The site considered here, on an ArsR family transcriptional regulator from Thermoprotei, poses a problem of mixed chemistry. Nonpolar side chains lie close to acidic and basic ones, so a binder must cover the former without stranding the latter away from water or a suitable partner. Every structure and outcome described here is computed, and none is measured.

The target sequence, possibly a single domain of the protein: MTSNIKKDFIERVLSSPGRYRVLKYLLINGGGNINKISRELDLSYSLVKKYLEEMISVGIVEEIRLGRTRYFTPVWTDPRLRILKELIDSEREE

The starting design, a helical minibinder of 86 residues: MTFSEELDELAKKLDPAERFALNFLRDLGNIFERLVSRAKSQEKIEKLERLHRGLIFSIIPEFPEEVIKPLEEVFEKQFNSVLAAQ

Structure prediction before any mutation:
């Protein structure tokens, strides 16, 4: 089994369109729950859950429990996320 | 050699997941090109320069060691070329 510890960000975030779409959703909306992300991106619940758990393992997403709701937010102190957020915002201002 | 051709040469050193991530970097380079070409103030140009440095310092280092320096060089060359055309 191949370890991906050295390439965790590449493998867990940038290795497929679905992974980046989930991250981009979180960056644009400030967070989200699995059901809403699944519905809006047309991705299965289990796939979204897997991607969010991978992003937690890399340290760029946090889970916050708000009562019954599992809510997932970007770790805004991560410089990689700040760059992506600023670029996304800059392109959308057009 | 164009920006995209230089990236294609570097992609030969990468596995499939890394190649997909490299295509993401290519898309970012194209975004910078569009934003710089549309920028109407020095303030926007300076913001884009800061973001470009952020890409180089925060995202490119996530790639395999052997391509980090070449990627930095390719992105610097592209950005400088886009600025010169402004």
């Amino acid at each position: 089994m191949t370890s991906n510890i050295k390439k965790d960000f590449i493998e867990r975030v940038l290795s497929s369109p679905g992974r980046y779409r989930v991250l981009k959703y979180l960056l644009i909306n400030g967070g989200g729950n699995i059901n809403k992300i699944s519905r809006e991106l047309d991705l299965s619940y289990s796939l979204v859950k897997k991607y969010l758990e991978e992003m937690i393992s890399v340290g760029i997403v946090e889970e916050i429990r708000l009562g019954r709701t599992r809510y997932f937010t970007p770790v805004w102190t991560d410089p990689r996320l700040r760059i992506l957020k600023e670029l996304i915002d800059s392109e959308r201002e057009e | 050699m164009t920006f995209s051709e230089e990236l294609d040469e570097l992609a030969k050193k990468l596995d499939p997941a890394e190649r997909f991530a490299l295509n993401f970097l290519r898309d970012l380079g194209n975004i910078f090109e569009r934003l710089v070409s549309r920028a109407k103030s020095q303030e926007k140009i300076e913001k884009l320069e800061r973001l470009h440095r952020g890409l180089i310092f925060s995202i490119i280092p996530e790639f395999p060691e052997e391509v980090i320096k070449p990627l930095e060089e390719v992105f610097e060359k592209q950005f400088n070329s886009v600025l010169a055309a402004q």

The binder initially meets the target mainly through its second and third helices. Each mutant carries one binder mutation and is compared with the template, meaning the best design up to that point.

## Leu51 to glutamine

The mutation p.Leu51Gln alters a third-helix residue that rests against the target's Glu86 and Leu87. The predicted verdict is detrimental. Glutamine hydrogen-bonds to Glu86 but leaves Leu87, as does the binder's Phe32, although His52 makes contact there. The polar bond probably fails to repay the lost nonpolar packing.

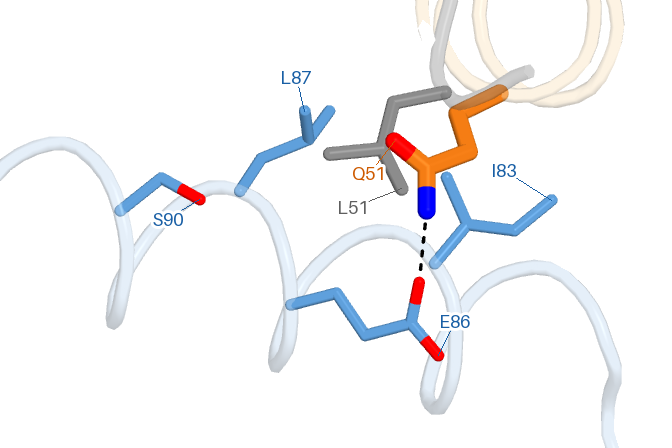
The p.Leu51Gln site with target Ile83, Glu86, Leu87 and Ser90, showing the old side chain in gray, the new one in orange and target residues in blue. Throughout, dashed lines are the polar contacts of just the one model drawn; the text goes by what most predictions agree on, which may be fewer bonds.

## Ile59 to lysine

Further along that helix, p.Ile59Lys replaces a contact with the target's Arg80, Ile83 and Leu84. In its presence, predicted binding appears greatly diminished. The mutant cannot be placed confidently, but a positive charge would plausibly be unwelcome among nonpolar groups and beside an arginine.

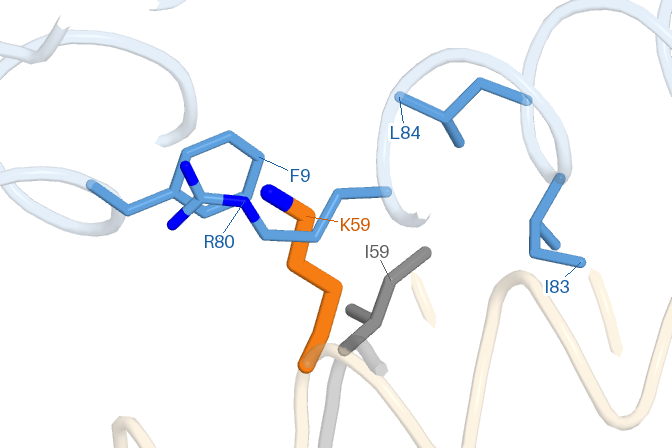
The p.Ile59Lys mutant laid onto the template's position, with target Phe9, Arg80, Ile83 and Leu84.

## Phe24 to methionine

In the second helix, p.Phe24Met removes a ring lying against the target's Leu14, Tyr20 and Leu84. The modelled interaction suffers. Methionine retains only Tyr20, and the binder's Leu51 loses target Leu87. A slender, flexible chain seems less able than a broad ring to span this nonpolar patch.

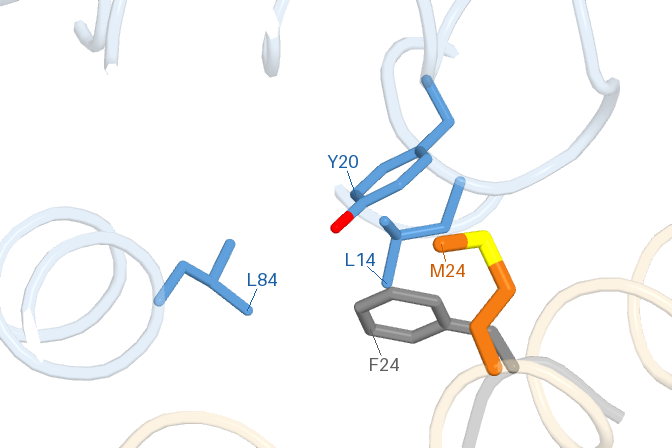
The p.Phe24Met site with target Leu14, Tyr20 and Leu84.

## Leu55 to histidine

The mutation p.Leu55His changes a third-helix residue that only grazes the target's Ile83. The computed verdict is strongly detrimental. No reliable arrangement of the complex emerges, and so light an original contact does little to explain this. A rigid, polar ring may fit poorly between the binder's interface residues Leu51 and Ile59.

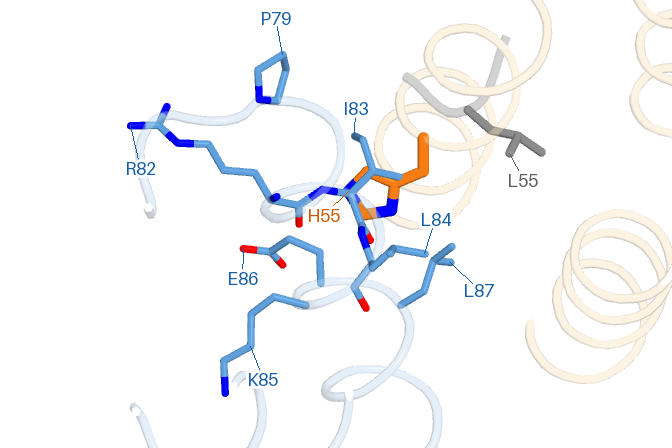
The p.Leu55His mutant laid onto the template's position, with target Pro79 and Arg82 through Leu87.

## Leu51 to phenylalanine

With p.Leu51Phe, an aromatic ring replaces the leucine beside the target's Glu86 and Leu87. Binding is predicted to be much diminished, and the binder's placement becomes uncertain. Together with the glutamine mutant, this suggests that the position needs both nonpolar character and a modest size.

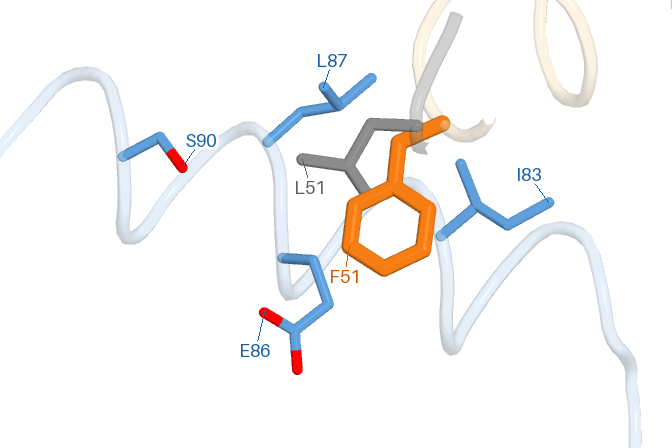
The p.Leu51Phe site with target Ile83, Glu86, Leu87 and Ser90.

## Ile68 to arginine

The mutation p.Ile68Arg lies in the fourth helix, where isoleucine has no consistent target contact. The predicted interaction benefits, and this mutant becomes the template. Arginine merely brushes the target's Ile5, but the binder's Leu51, His52 and Leu55 gain contacts with target Ile83, Leu87 and Arg80, respectively, while its Phe24, Phe32 and Leu35 give up contacts. The benefit may therefore be indirect, arising from a resettling that favors the third helix.

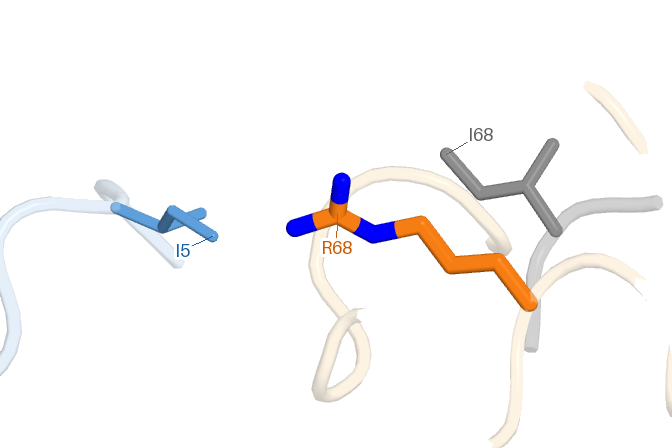
The p.Ile68Arg site with target Ile5.

## Lys47 to arginine

In the new template, the third-helix lysine replaced by p.Lys47Arg only just reaches the target's Glu86. The change is predicted to be inconsequential and is not retained. Arginine forms a salt bridge with Glu86 and a hydrogen bond to target Ser90, but such bonds may gain little over the hydration they replace.

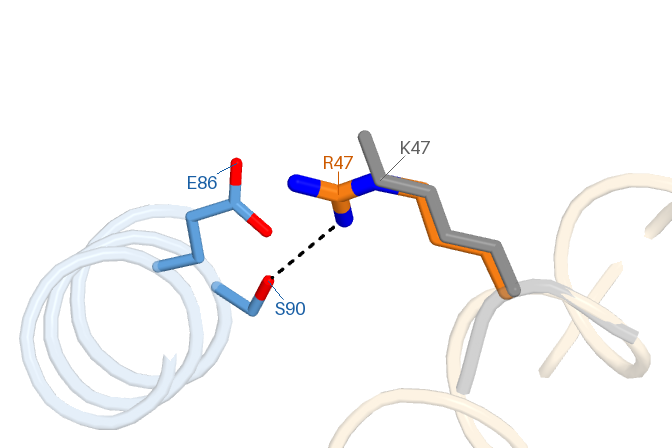
The p.Lys47Arg site with target Glu86 and Ser90.

## Arg38 to asparagine

The mutation p.Arg38Asn replaces a second-helix residue that forms a salt bridge with the target's terminal Glu94. In its presence, computed binding appears sharply diminished. The short, neutral asparagine scarcely reaches Glu94, and the binder's Glu18 loses its distant salt bridge with target Lys7. Some second-helix packing returns as third-helix packing recedes, so a wider shift may add to the cost of the missing charge.

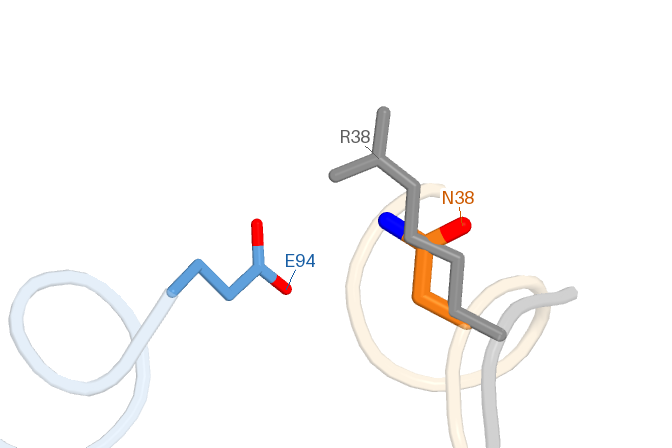
The p.Arg38Asn site with target Glu94.

## Glu62 to glutamine

The mutation p.Glu62Gln neutralizes a third-helix residue that lies against the target's Lys7, Phe9 and Ile10, hydrogen-bonds to the backbone of Asp8, Phe9 and Ile10, and forms a salt bridge with Arg80. The modelled interaction suffers severely. Glutamine keeps the packing and adds target Lys6, but loses the Asp8 bond and the salt bridge. Since the shapes are so similar, the carboxylate is probably what matters, accepting backbone hydrogen bonds while balancing the arginine.

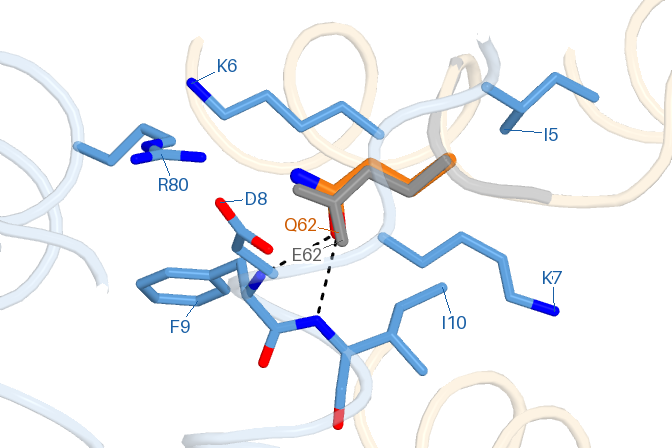
The p.Glu62Gln site with target Ile5 through Ile10 and Arg80.

## Leu35 to tyrosine

In the second helix, p.Leu35Tyr enlarges a residue resting against the target's Glu94. The computed verdict is neutral, and the template stands. Tyrosine lies against target Glu91 instead, and the binder's Arg38 loses its bridge to Glu94. Exchanging one uncharged side chain for another seems to offer these acids little, and the lost bridge suggests that this pairing alone does not explain the asparagine mutant.

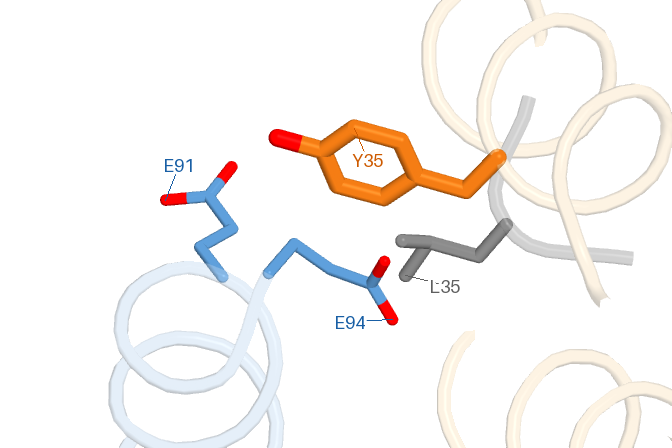
The p.Leu35Tyr site with target Glu91 and Glu94.

## Leu35 to arginine

The mutation p.Leu35Arg puts a positive charge in place of the same leucine beside the target's Glu94. Predicted binding appears enhanced, and the mutant becomes the template. Arginine hydrogen-bonds to the side chain and backbone of target Ser90, lies along Ser90 and Glu91, and forms a salt bridge with Glu94. The binder's Lys44 also pairs with Glu94 as Arg38 lets go. A long, cationic hydrogen-bond donor appears well matched to this oxygen-rich surface.

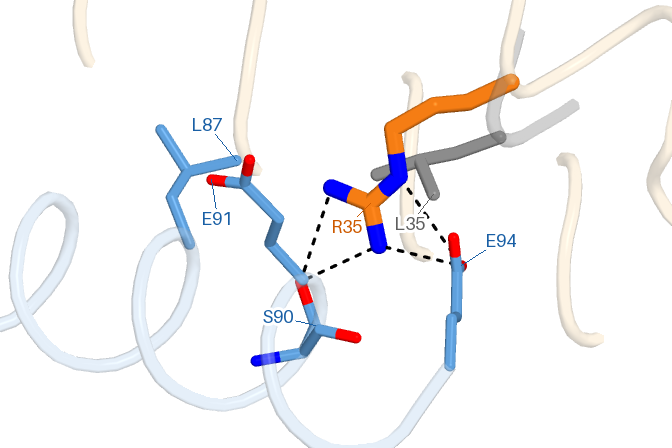
The p.Leu35Arg site with target Leu87, Ser90, Glu91 and Glu94.

## Ile31 to asparagine

One helical turn away, p.Ile31Asn replaces a residue that by now has no lasting target contact. The modelled interaction benefits, and this mutation is also carried forward. Asparagine makes no steady contact either, but the binder's Arg34 gains a salt bridge with target Glu91, and Arg35 moves its backbone hydrogen bond from target Ser90 to Leu87. A small polar neighbor may let the arginines settle more favorably.

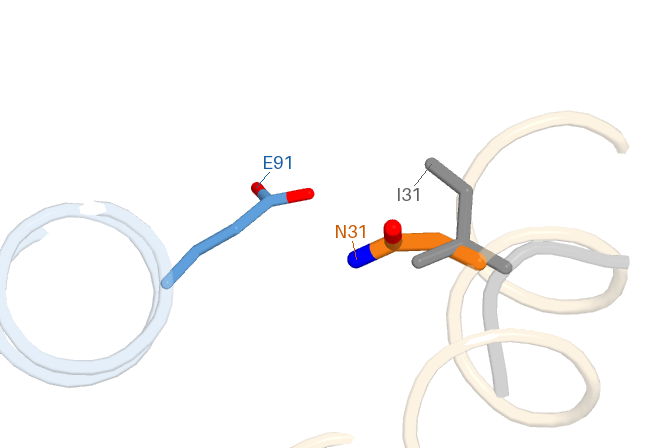
The p.Ile31Asn site with target Glu91.

## Arg35 to lysine

The mutation p.Arg35Lys keeps the charge of a residue that engages the target's Leu87 backbone, Ser90, Glu91 and Glu94. The predicted verdict is detrimental. Lysine only skims the last three, and the binder's Lys44 loses Glu94. Charge alone appears insufficient, probably because arginine's longer reach and broad guanidinium group serve several partners at once.

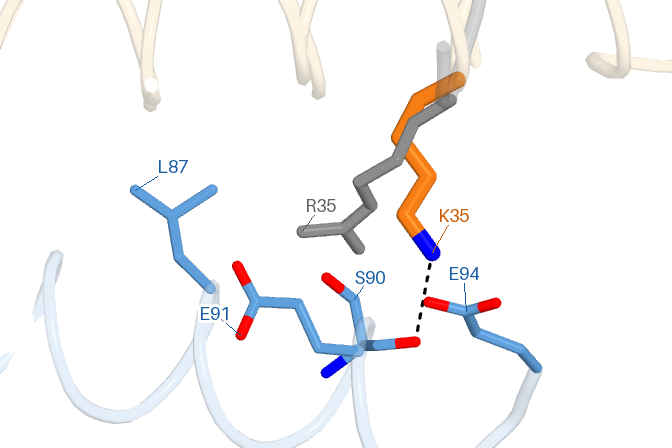
The p.Arg35Lys site with target Leu87, Ser90, Glu91 and Glu94.

## Lys44 to isoleucine

In the third helix, p.Lys44Ile replaces a residue that lies against the target's Glu94 and forms a salt bridge with it. Computed binding appears essentially unaffected, and the template is kept. Isoleucine makes no persistent contact, but the binder's Arg38 resumes its bridge to Glu94 and Asn31 hydrogen-bonds to target Glu91. Nearby basic residues can apparently stand in for one another here.

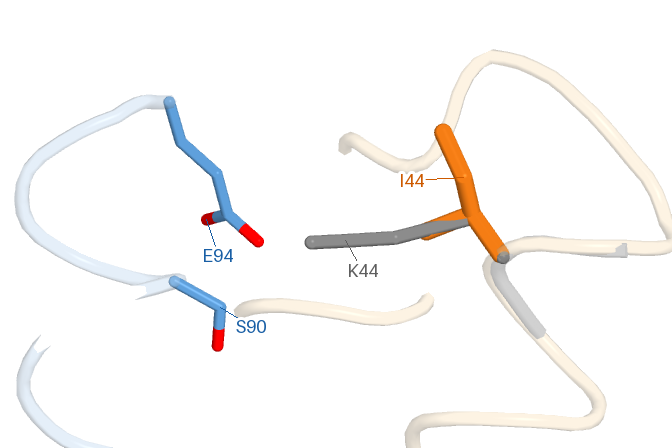
The p.Lys44Ile site with target Ser90 and Glu94.

## Phe20 to asparagine

The mutation p.Phe20Asn removes a second-helix ring resting on the target's Ser15 and Pro17. The predicted interaction is about the same, so the template stays. Asparagine loses Pro17 but keeps Ser15 and hydrogen-bonds to its backbone, while the binder's Ala17 also meets Ser15. At this partly polar spot, the new contacts plausibly offset the lost ring.

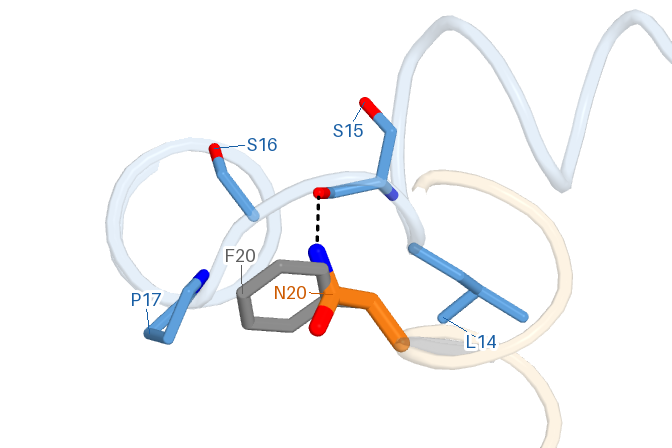
The p.Phe20Asn site with target Leu14, Ser15, Ser16 and Pro17.

## Pro61 to glutamate

The mutation p.Pro61Glu alters a third-helix residue with no regular target contact. It is computed to be inconsequential and is not adopted. Glutamate likewise stays clear of the target, which probably explains the tolerance. Elsewhere, target Glu91 trades its salt bridge with the binder's Arg34 for a hydrogen bond with Asn31.

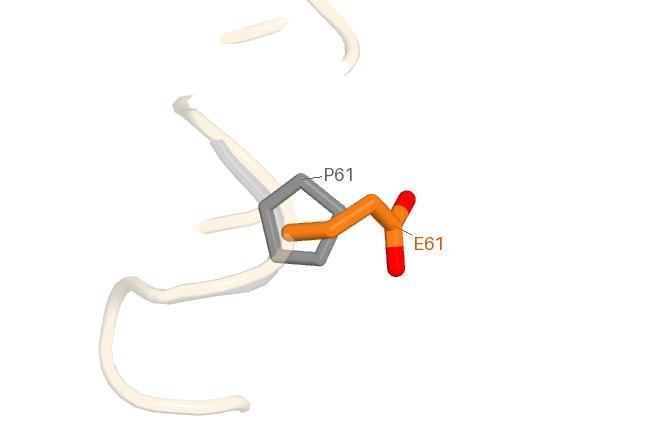
The p.Pro61Glu site, with no target residue close enough to be drawn.

## Arg35 to threonine

With p.Arg35Thr, a short, neutral residue replaces the arginine that reaches the target's Leu87 backbone, Ser90, Glu91 and Glu94. Modelled binding appears diminished. Threonine holds none of these contacts, and the binder's Lys44 again loses Glu94, although Asn31 bonds to Glu91. Like the other substitutions here, this points to a preference for reach, charge and hydrogen bonding combined.

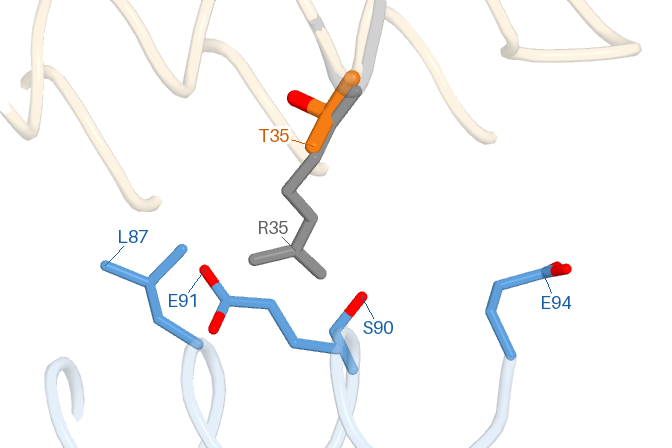
The p.Arg35Thr site with target Leu87, Ser90, Glu91 and Glu94.

## Asp15 to glutamate

The mutation p.Asp15Glu lengthens a loop residue that forms a salt bridge with the target's Lys7 but also sits near the like-charged target Glu11. The predicted interaction is largely unaffected, and the template is unchanged. Glutamate keeps no steady contact, while the binder's Asn31 bonds to target Glu91. Losing an attraction and a repulsion together may roughly cancel.

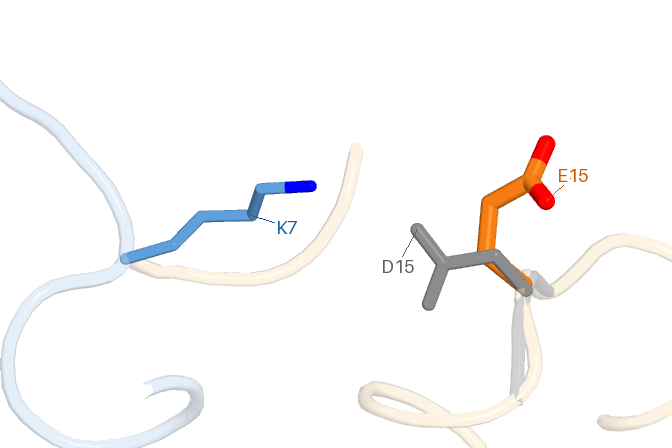
The p.Asp15Glu site with target Lys7.

## The resulting design

The best design carries p.Ile31Asn, p.Leu35Arg and p.Ile68Arg. It is predicted to bind far better than the starting design, with a confidently modelled interface.

Its sequence: MTFSEELDELAKKLDPAERFALNFLRDLGNNFERRVSRAKSQEKIEKLERLHRGLIFSIIPEFPEEVRKPLEEVFEKQFNSVLAAQ

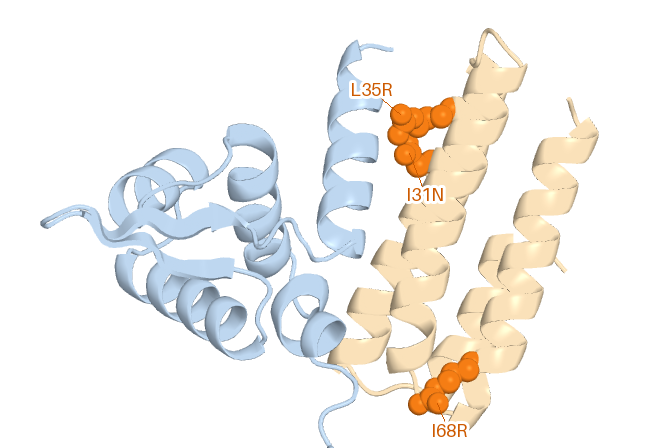
The whole final complex, with the target in pale blue, the binder in pale orange and the side chains that differ from the start as orange spheres.

The predictions favor a nonpolar center flanked by well-placed charges. In the center, they favor the binder's aromatic Phe24 against target Leu14 and Tyr20, and aliphatic side chains along the third helix: Leu51 against target Ile83 and Leu87, Leu55 against Arg80 and Leu84, and Ile59, which now meets Phe9 and Leu14. On one flank, they favor a carboxylate at binder position 62, joining the backbone of target Asp8 to Ile10 with Arg80. On the other, they favor arginine at binder position 35, facing target Ser90, Glu91 and Glu94, with other basic residues nearby. Asparagine at binder position 31 and arginine at 68 seem to help indirectly, while positions 15, 20, 44, 47 and 61 tolerate the substitutions tried.

The same predictions argue against polar or charged residues at binder positions 51, 55 and 59, a bulky ring at 51, methionine at 24, neutralizing Glu62, shortening Arg35, and replacing Arg38 with asparagine while it pairs with target Glu94.